The target is a GFA family protein from Gammaproteobacteria, possibly a single domain of it. The site centers on its strand from F48 to S52, flanked by helical residues L45 to D47 and E54, with neighboring strands contributing Q14, Y67 and R81.

Target sequence: MYQGSCLCGQIRYQLIAPIRASHCHCRMCQKQHGAAFATYVSVQLSDFQLLSGEDLLVQFQSSPGIYRGFCHCCGSSLFWRDSSSDEIAAALASFDTPYVPEQIPDIYSQSHALWCPAAQQDRSS

The binder is a nanobody, numbered sequentially rather than by an antibody scheme.

Starting sequence: EVQLVESGGGLVQPGGSLRLSCTASGMISKYNTMGWYRQAPGNQRELAATINSGGRTFYADSVKGRFTISRDKNTVYLQMNSLKPEDTAVYYCHLFQFTPDGRIVSYWGQGTQVTVSS

Here is the predicted structure of the unmutated complex.
């Protein structure tokens, strides 16, 4: 069982049974997180539970059917979701419980931030 | 639109038991979480227990081992045993779900009073 939260601590969630993790280098992830890439951990929707702070949770639709959840109070990016999927991807950087996935492939490496050199090989894209 | 109807509150002596129930009706998605929040006078509303549509439960530390949440489709039950004066609060049924268009929404019951008095 893993718990996560936003920077101000008001939005809290828990999840279990991680399916996969990835480092996403796409341009939207860079903008959403203000970062060179975003690291996500995917779980089934039934394995994700919001524990508090739902009134502060805002969901931005970044493309058709794609929602990016963040805290209205502190701006922390918390998840990415495709509305056609039964999965949700939580931002690993928002975990409070220590978790190190066994493998974290890079995806969309061809869009990587030029100021942050990417891995030499991108086998996940 | 979702509506929540709760029942089962009341007055009980310390060490006693109560069972709350809540039924959700309306547009309820496949992926949802129902549960109970509570608010004592002067405090913020806090989570007590939740159960998702897959039967996975979560309990606040203050109620672990004493409260049991269970679910039959869209009806959720909270069995409250070994009640303490600190459990005195208004208990609100809550439903959290992902809408078909992908948004998160929540719904609240009107609340039911639980009073644990020595």
């Amino acid at each position: 069982m893993y718990q996560g939260s936003c920077l101000c601590g008001q939005i809290r969630y828990q999840l279990i049974a991680p399916i996969r993790a990835s480092h996403c280098h796409c341009r939207m992830c860079q903008k959403q997180h203000g970062a060179a890439f975003a690291t996500y951990v995917s779980v089934q929707l039934s394995d994700f539970q919001l524990l508090s702070g739902e009134d502060l949770l805002v969901q931005f639709q970044s493309s058709p059917g794609i929602y990016r959840g963040f805290c209205h109070c502190c701006g922390s990016s918390l998840f990415w979701r495709d509305s056609s999927s039964d999965e949700i991807a939580a931002a690993l950087a928002s975990f409070d419980t220590p978790y190190v996935p066994e493998q974290i492939p890079d995806i969309y490496s061809q869009s990587h931030a030029l100021w942050c050199p990417a891995a030499q090989q991108d086998r996940s894209s | 639109e979702v509506q929540l109807v709760e029942s089962g509150g009341g007055l009980v002596q310390p060490g006693g038991s109560l069972r709350l129930s809540c039924t959700a009706s309306g547009m309820i998605s496949k992926y949802n979480t129902m549960g109970w929040y509570r608010q004592a006078p002067g405090n913020q509303r806090e989570l007590a227990a939740t159960i998702n549509s897959g039967g996975r439960t979560f309990y606040a530390d203050s109620v672990k081992g004493r409260f049991t949440i269970s679910r039959d489709k869209n009806t959720v039950y909270l069995q409250m045993n070994s009640l303490k004066p600190e459990d005195t609060a208004v208990y609100y049924c809550h439903l959290f779900q992902f809408t078909p268009d992908g948004r998160i929404v929540s719904y609240w019951g009107q609340g039911t009073q639980v009073t644990v008095s020595s």

Nothing here has been made or tested; all structures and binding effects are predictions. Each candidate is built on the incumbent, the best design so far.

## Leucine at 104

The binder's CDR3 residue I104 packs against target Q59 and F79. Is I104L predicted to bind better, worse or the same?

Better, and it becomes the incumbent. L104 trades that packing for a backbone hydrogen bond to Q59, while binder D101 and R103 engage target Y67 through their side chains. Leucine may let the loop settle more comfortably.

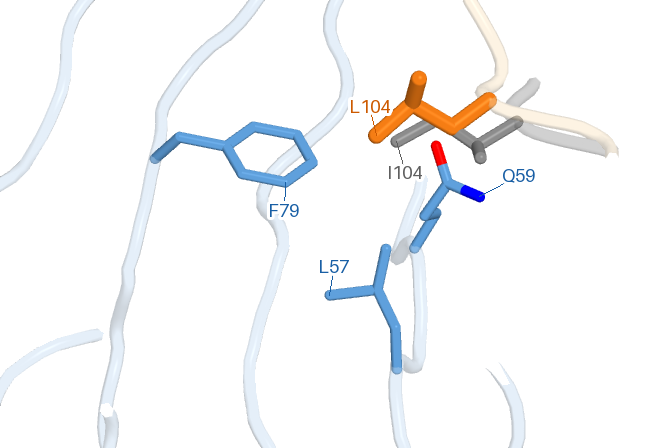
I104L beside target L57, Q59 and F79, with the old side chain gray, the new one orange and target residues blue. The close-ups each come from a single predicted structure, whose polar contacts are dashed; some don't hold up in repeat predictions, and the text doesn't count them.

## Positions 56 and 101

Binder R56, in CDR2, packs on target I16 and forms a salt bridge with D47; binder D101 hydrogen-bonds to target Y67. Should R56K+D101I be avoided?

Yes, predicted binding drops sharply, and no reliable pose emerges. Isoleucine cannot make aspartate's hydrogen bond, but either swap could be responsible.

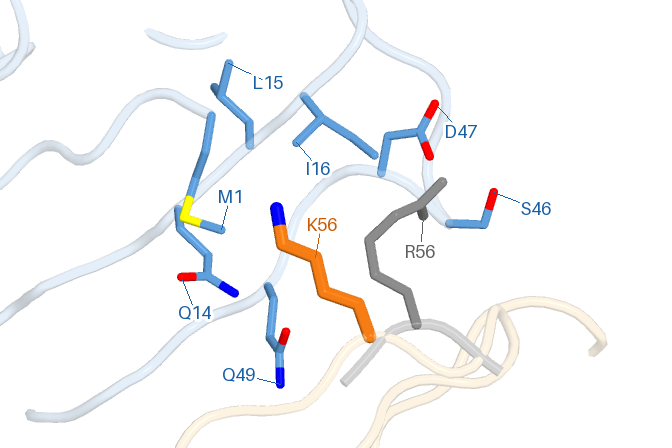
R56K near target I16, D47 and Q49.

## Aspartate at 31

Binder Y31, in CDR1, lies against target L45 and D86 and hydrogen-bonds to D86. Does Y31D help or hurt modelled binding?

It hurts badly, leaving the pose uncertain. Aspartate probably fails to cover L45 and brings a negative charge close to D86.

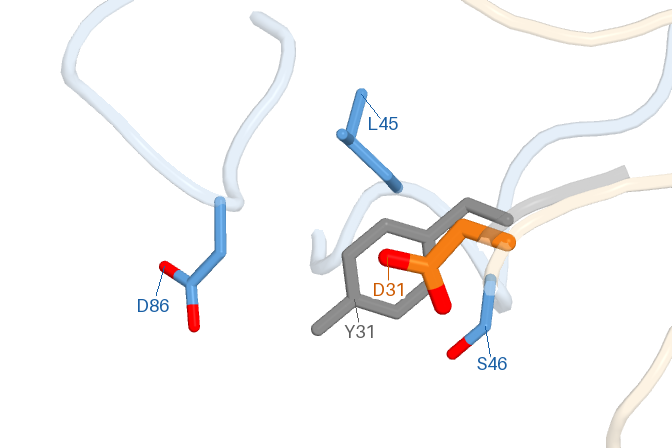
Y31D with target L45, S46 and D86.

## Proline at 58

Binder F58, in CDR2, rests on target Q14. Would F58P be expected to mature affinity?

No, predicted affinity erodes, and the binder cannot be placed with confidence. Proline removes the aromatic face and may distort the binder's strand.

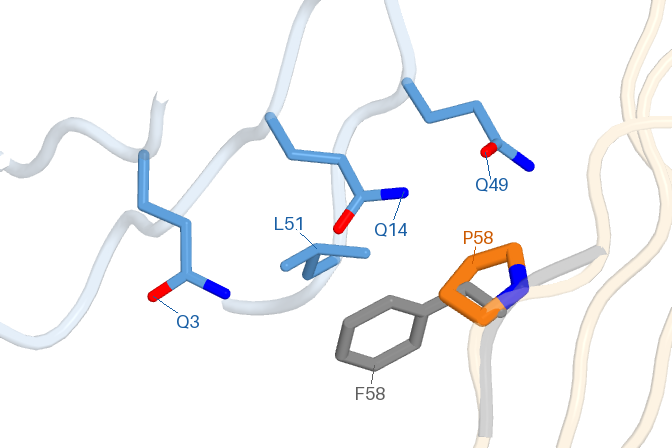
F58P near target Q14 and L51.

## Tyrosine at 104

Binder L104 holds target Q59 through a backbone hydrogen bond. Is L104Y bad news for predicted binding?

Yes, it is. Y104 keeps that bond and packs on target L50, E54 and L57, but binder Y31 loses its hydrogen bond to target D86. The larger ring may nudge the binder out of position.

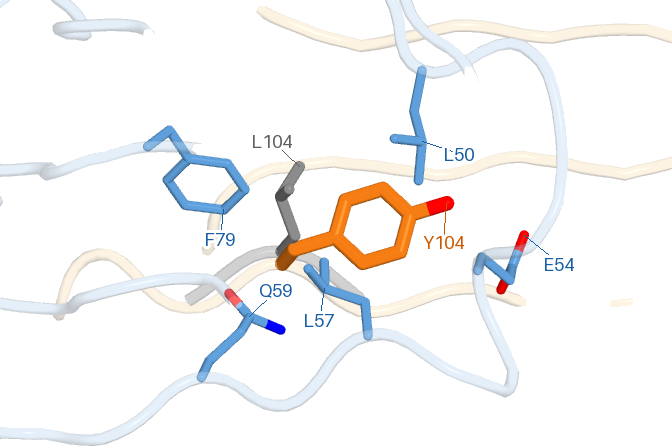
L104Y among target L50, E54, L57 and Q59.

## Positions 33 and 56

Binder T33, in CDR1, packs on target Q49, while binder R56 meets target I16 and D47. Does T33N+R56N come out better, worse or level with the incumbent?

Better in the prediction, so both swaps stay. N33 only grazes target F48 and Q49, and N56 makes a backbone hydrogen bond to Q49. Binder F58 loses contact with target Q14. The salt bridge appears dispensable, but the contacts do not explain the gain, and neither swap can be credited alone.

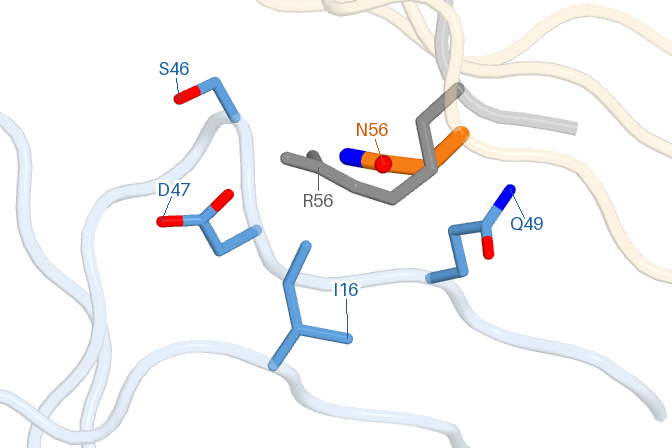
R56N beside target I16, D47 and Q49.

## Tyrosine at 96

Binder F96, in CDR3, packs along target F48, Q49 and L50. Is F96Y a swap to avoid?

No, it boosts predicted binding and joins the incumbent. Y96 still packs on L50 and now hydrogen-bonds to its backbone, so the hydroxyl probably satisfies a polar group on the strand. Binder N56 also bonds to target S46, and binder T57 and F58 engage target Q14, although binder F98 leaves target F48.

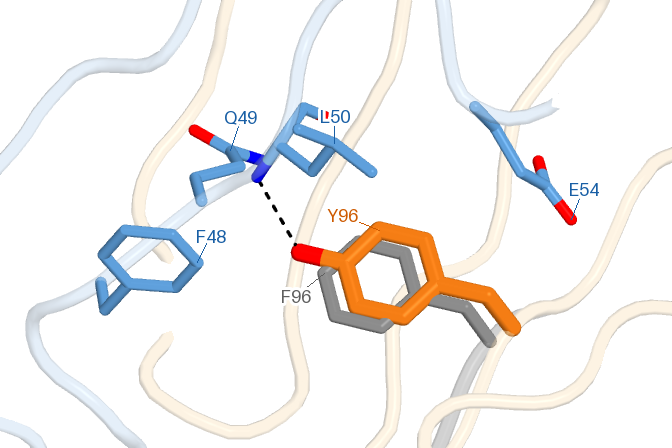
F96Y along target F48, Q49 and L50.

## Glutamate at 50

Binder T50, in CDR2, sits against target Q49. Does T50E hurt or help in the model?

It hurts predicted binding greatly. E50 makes little contact with target Q49 or L50, and binder T57 loses its backbone bond to target Q14. A longer, charged side chain likely fits poorly against this uncharged stretch.

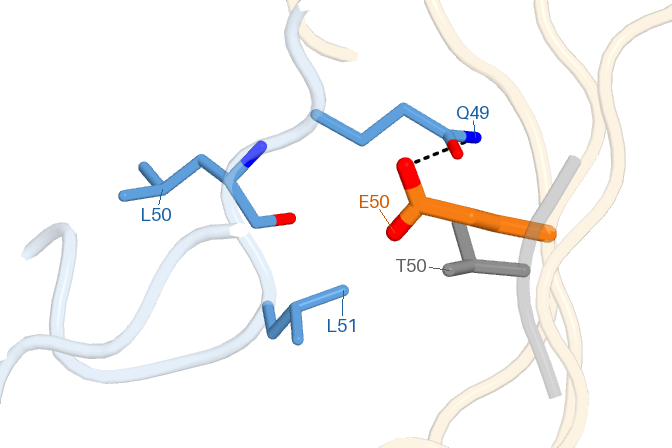
T50E facing target Q49, L50 and L51.

## Positions 51 and 102

Binder I51, in CDR2, skims target Q49; binder G102, in CDR3, lightly touches target Q59, Y67, R81 and S83. Would I51L+G102Q count as affinity-maturing?

No, computed affinity falls steeply. Position 51 stays marginal, while Q102 hydrogen-bonds to R81 and packs on S83. However, binder H94 and D101 lose their hydrogen bonds to target E54 and Y67, and binder F98 leaves target I88. Replacing flexible glycine may reshape CDR3, though the swaps are not separated.

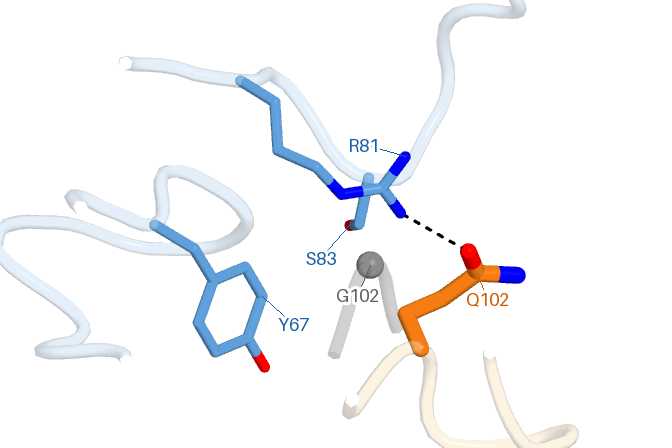
G102Q near target Y67, R81 and S83.

## Positions 58 and 104

Binder F58 now packs on target Q14 and L51; binder L104 touches target E54 and keeps its backbone bond to Q59. Is F58Y+L104I bad news for modelled binding?

It is neither good nor bad, so the incumbent stays. Y58 retains the packing and adds a hydrogen bond to target R12. I104 keeps the backbone bond and packs on target L50, Q59 and F79. Both conservative swaps may be tolerated, or their effects may cancel.

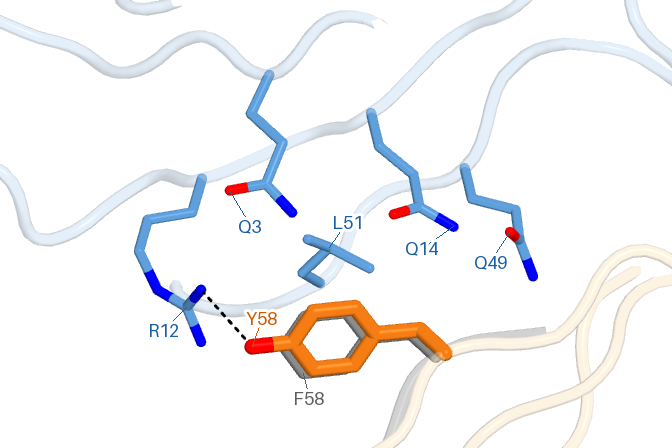
F58Y with target R12, Q14 and L51.

## Positions 103 and 104

In CDR3, binder R103 packs on target Y67, and binder L104 contacts target E54 and Q59. Is R103I+L104N better, worse or the same for predicted binding?

Far worse. I103 only brushes Q59, while N104 packs on target L57 and hydrogen-bonds to Q59. Despite new contacts elsewhere, binder D101 loses its bond to Y67. Releasing Y67 is a plausible cost, as is making position 104 polar.

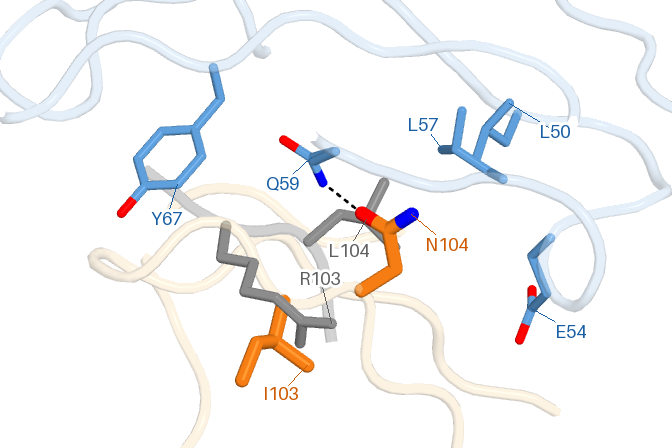
R103I+L104N near target L57, Q59 and Y67.

## Positions 31 and 104

Binder Y31 covers target L45, S46 and D86, hydrogen-bonding to D86; binder L104 meets target E54 and Q59. Should Y31R+L104S be avoided?

Yes, modelled binding plunges, with no dependable pose. Arginine could in principle pair with D86, but the candidate gives up both an aromatic ring and a hydrophobic side chain, and either loss may matter.

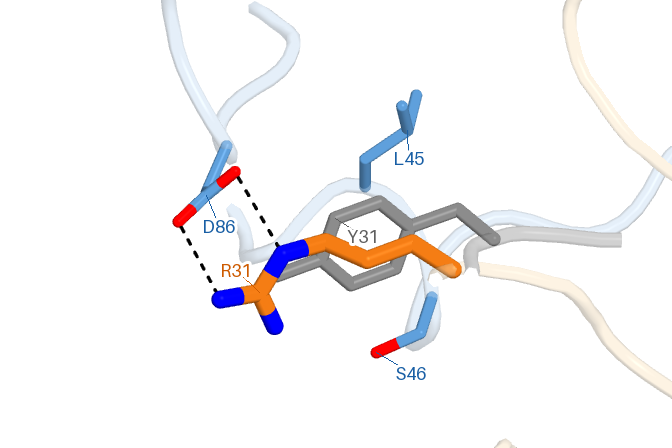
Y31R beside target L45, S46 and D86.

## Positions 52 and 56

In CDR2, binder N52 hydrogen-bonds to the backbone of target S46 and F48 and packs on Q49. Binder N56 bonds to the S46 backbone and, through its own backbone, to Q49. Does N52E+N56Y help or hurt?

It hurts predicted binding severely, and the pose shifts. E52 merely packs on S46. Y56 keeps the Q49 bond, packs on target I16 and Q49, and hydrogen-bonds to target Q14, which binder T57 releases. Losing both amides' bonds to the target backbone probably outweighs these additions.

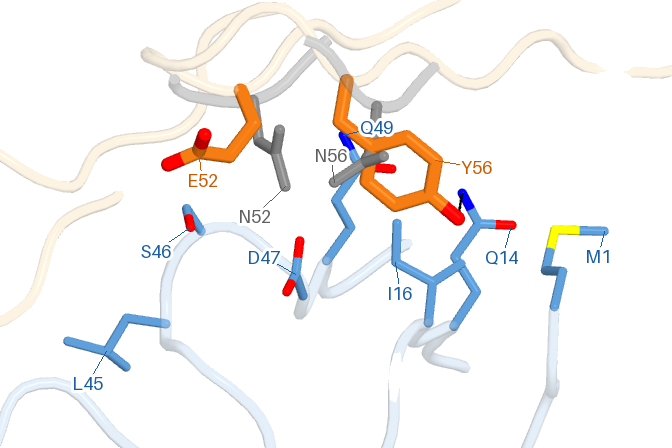
N52E+N56Y around target Q14, I16, S46 and Q49.

## Positions 100 and 106

In CDR3, binder P100 hardly touches target S83, and binder S106 hydrogen-bonds to target E54. Would P100E+S106G be expected to mature affinity?

Yes, predicted affinity rises, and both swaps are kept. E100 remains peripheral, while G106 bonds to E54 through its backbone. Binder F98 regains target F48, and binder L104 packs on target L50. Added flexibility may let the loop seat more closely, though neither swap is tested alone.

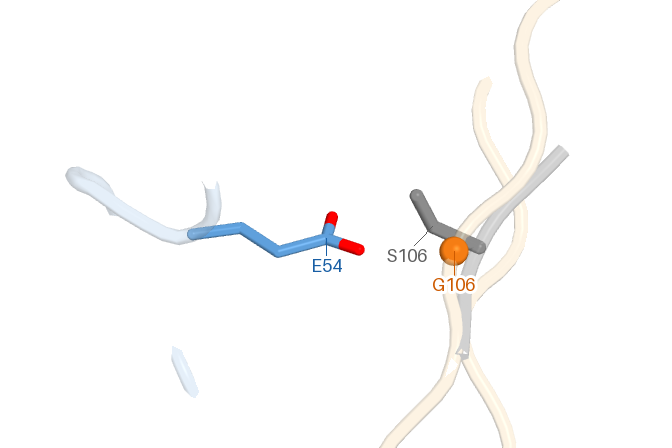
S106G next to target E54.

## Aspartate at 33

Binder N33 now hydrogen-bonds to target Q49. Is N33D bad news for predicted binding?

Yes, very bad. The binder adopts a different pose, in which D33 packs on and hydrogen-bonds to target Y67. Aspartate matches asparagine's shape, so its charge or missing hydrogen-bond donor likely disfavors the original arrangement.

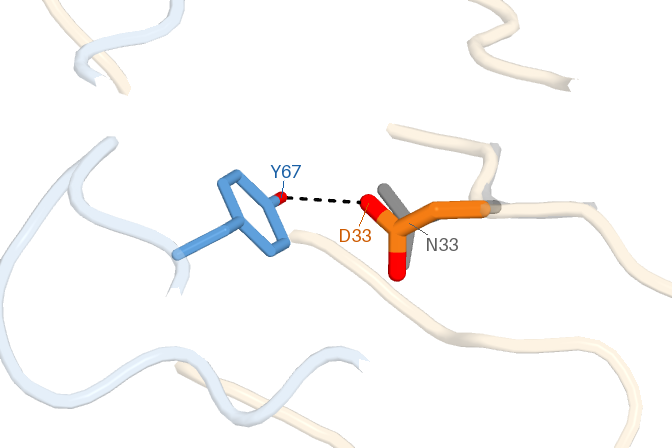
N33D near target Y67, with the earlier binder superimposed.

## What the target asks of a binder

The best design carries T33N+R56N+F96Y+P100E+I104L+S106G. It is predicted to bind far better than the starting nanobody, with a confidently modelled interface.

Final sequence: EVQLVESGGGLVQPGGSLRLSCTASGMISKYNNMGWYRQAPGNQRELAATINSGGNTFYADSVKGRFTISRDKNTVYLQMNSLKPEDTAVYYCHLYQFTEDGRLVGYWGQGTQVTVSS

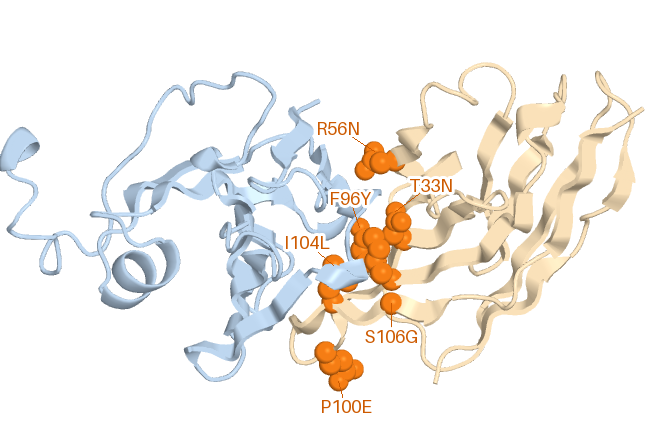
The final complex, with the target pale blue, the binder pale orange and side chains that differ from the start as orange spheres.

The predictions favor small, uncharged polar groups along target S46 to Q49, supplied by binder N33, T50, N52 and N56. They also favor aromatic rings around that stretch: binder Y31 over target L45 and D86, Y96 bonded to the backbone of target L50, and phenylalanine or possibly tyrosine at binder 58 over target Q14 and L51. Binder F98 covers target L45, F48, R81 and I88, and framework Y37 and L47 hold target L51, though these three are never varied.

In CDR3, the favored arrangement keeps binder D101 and R103 on target Y67, binder H94 and G106 bonded to target E54, and a medium aliphatic side chain, preferably leucine, at binder 104.

The predictions argue against acidic residues at binder 31, 33 and 50, proline at 58 and tyrosine at 104. Paired swaps also suggest caution about replacing binder N52 or G102, or making 104 polar. A new contact seldom appears to repay the loss of established hydrogen bonds.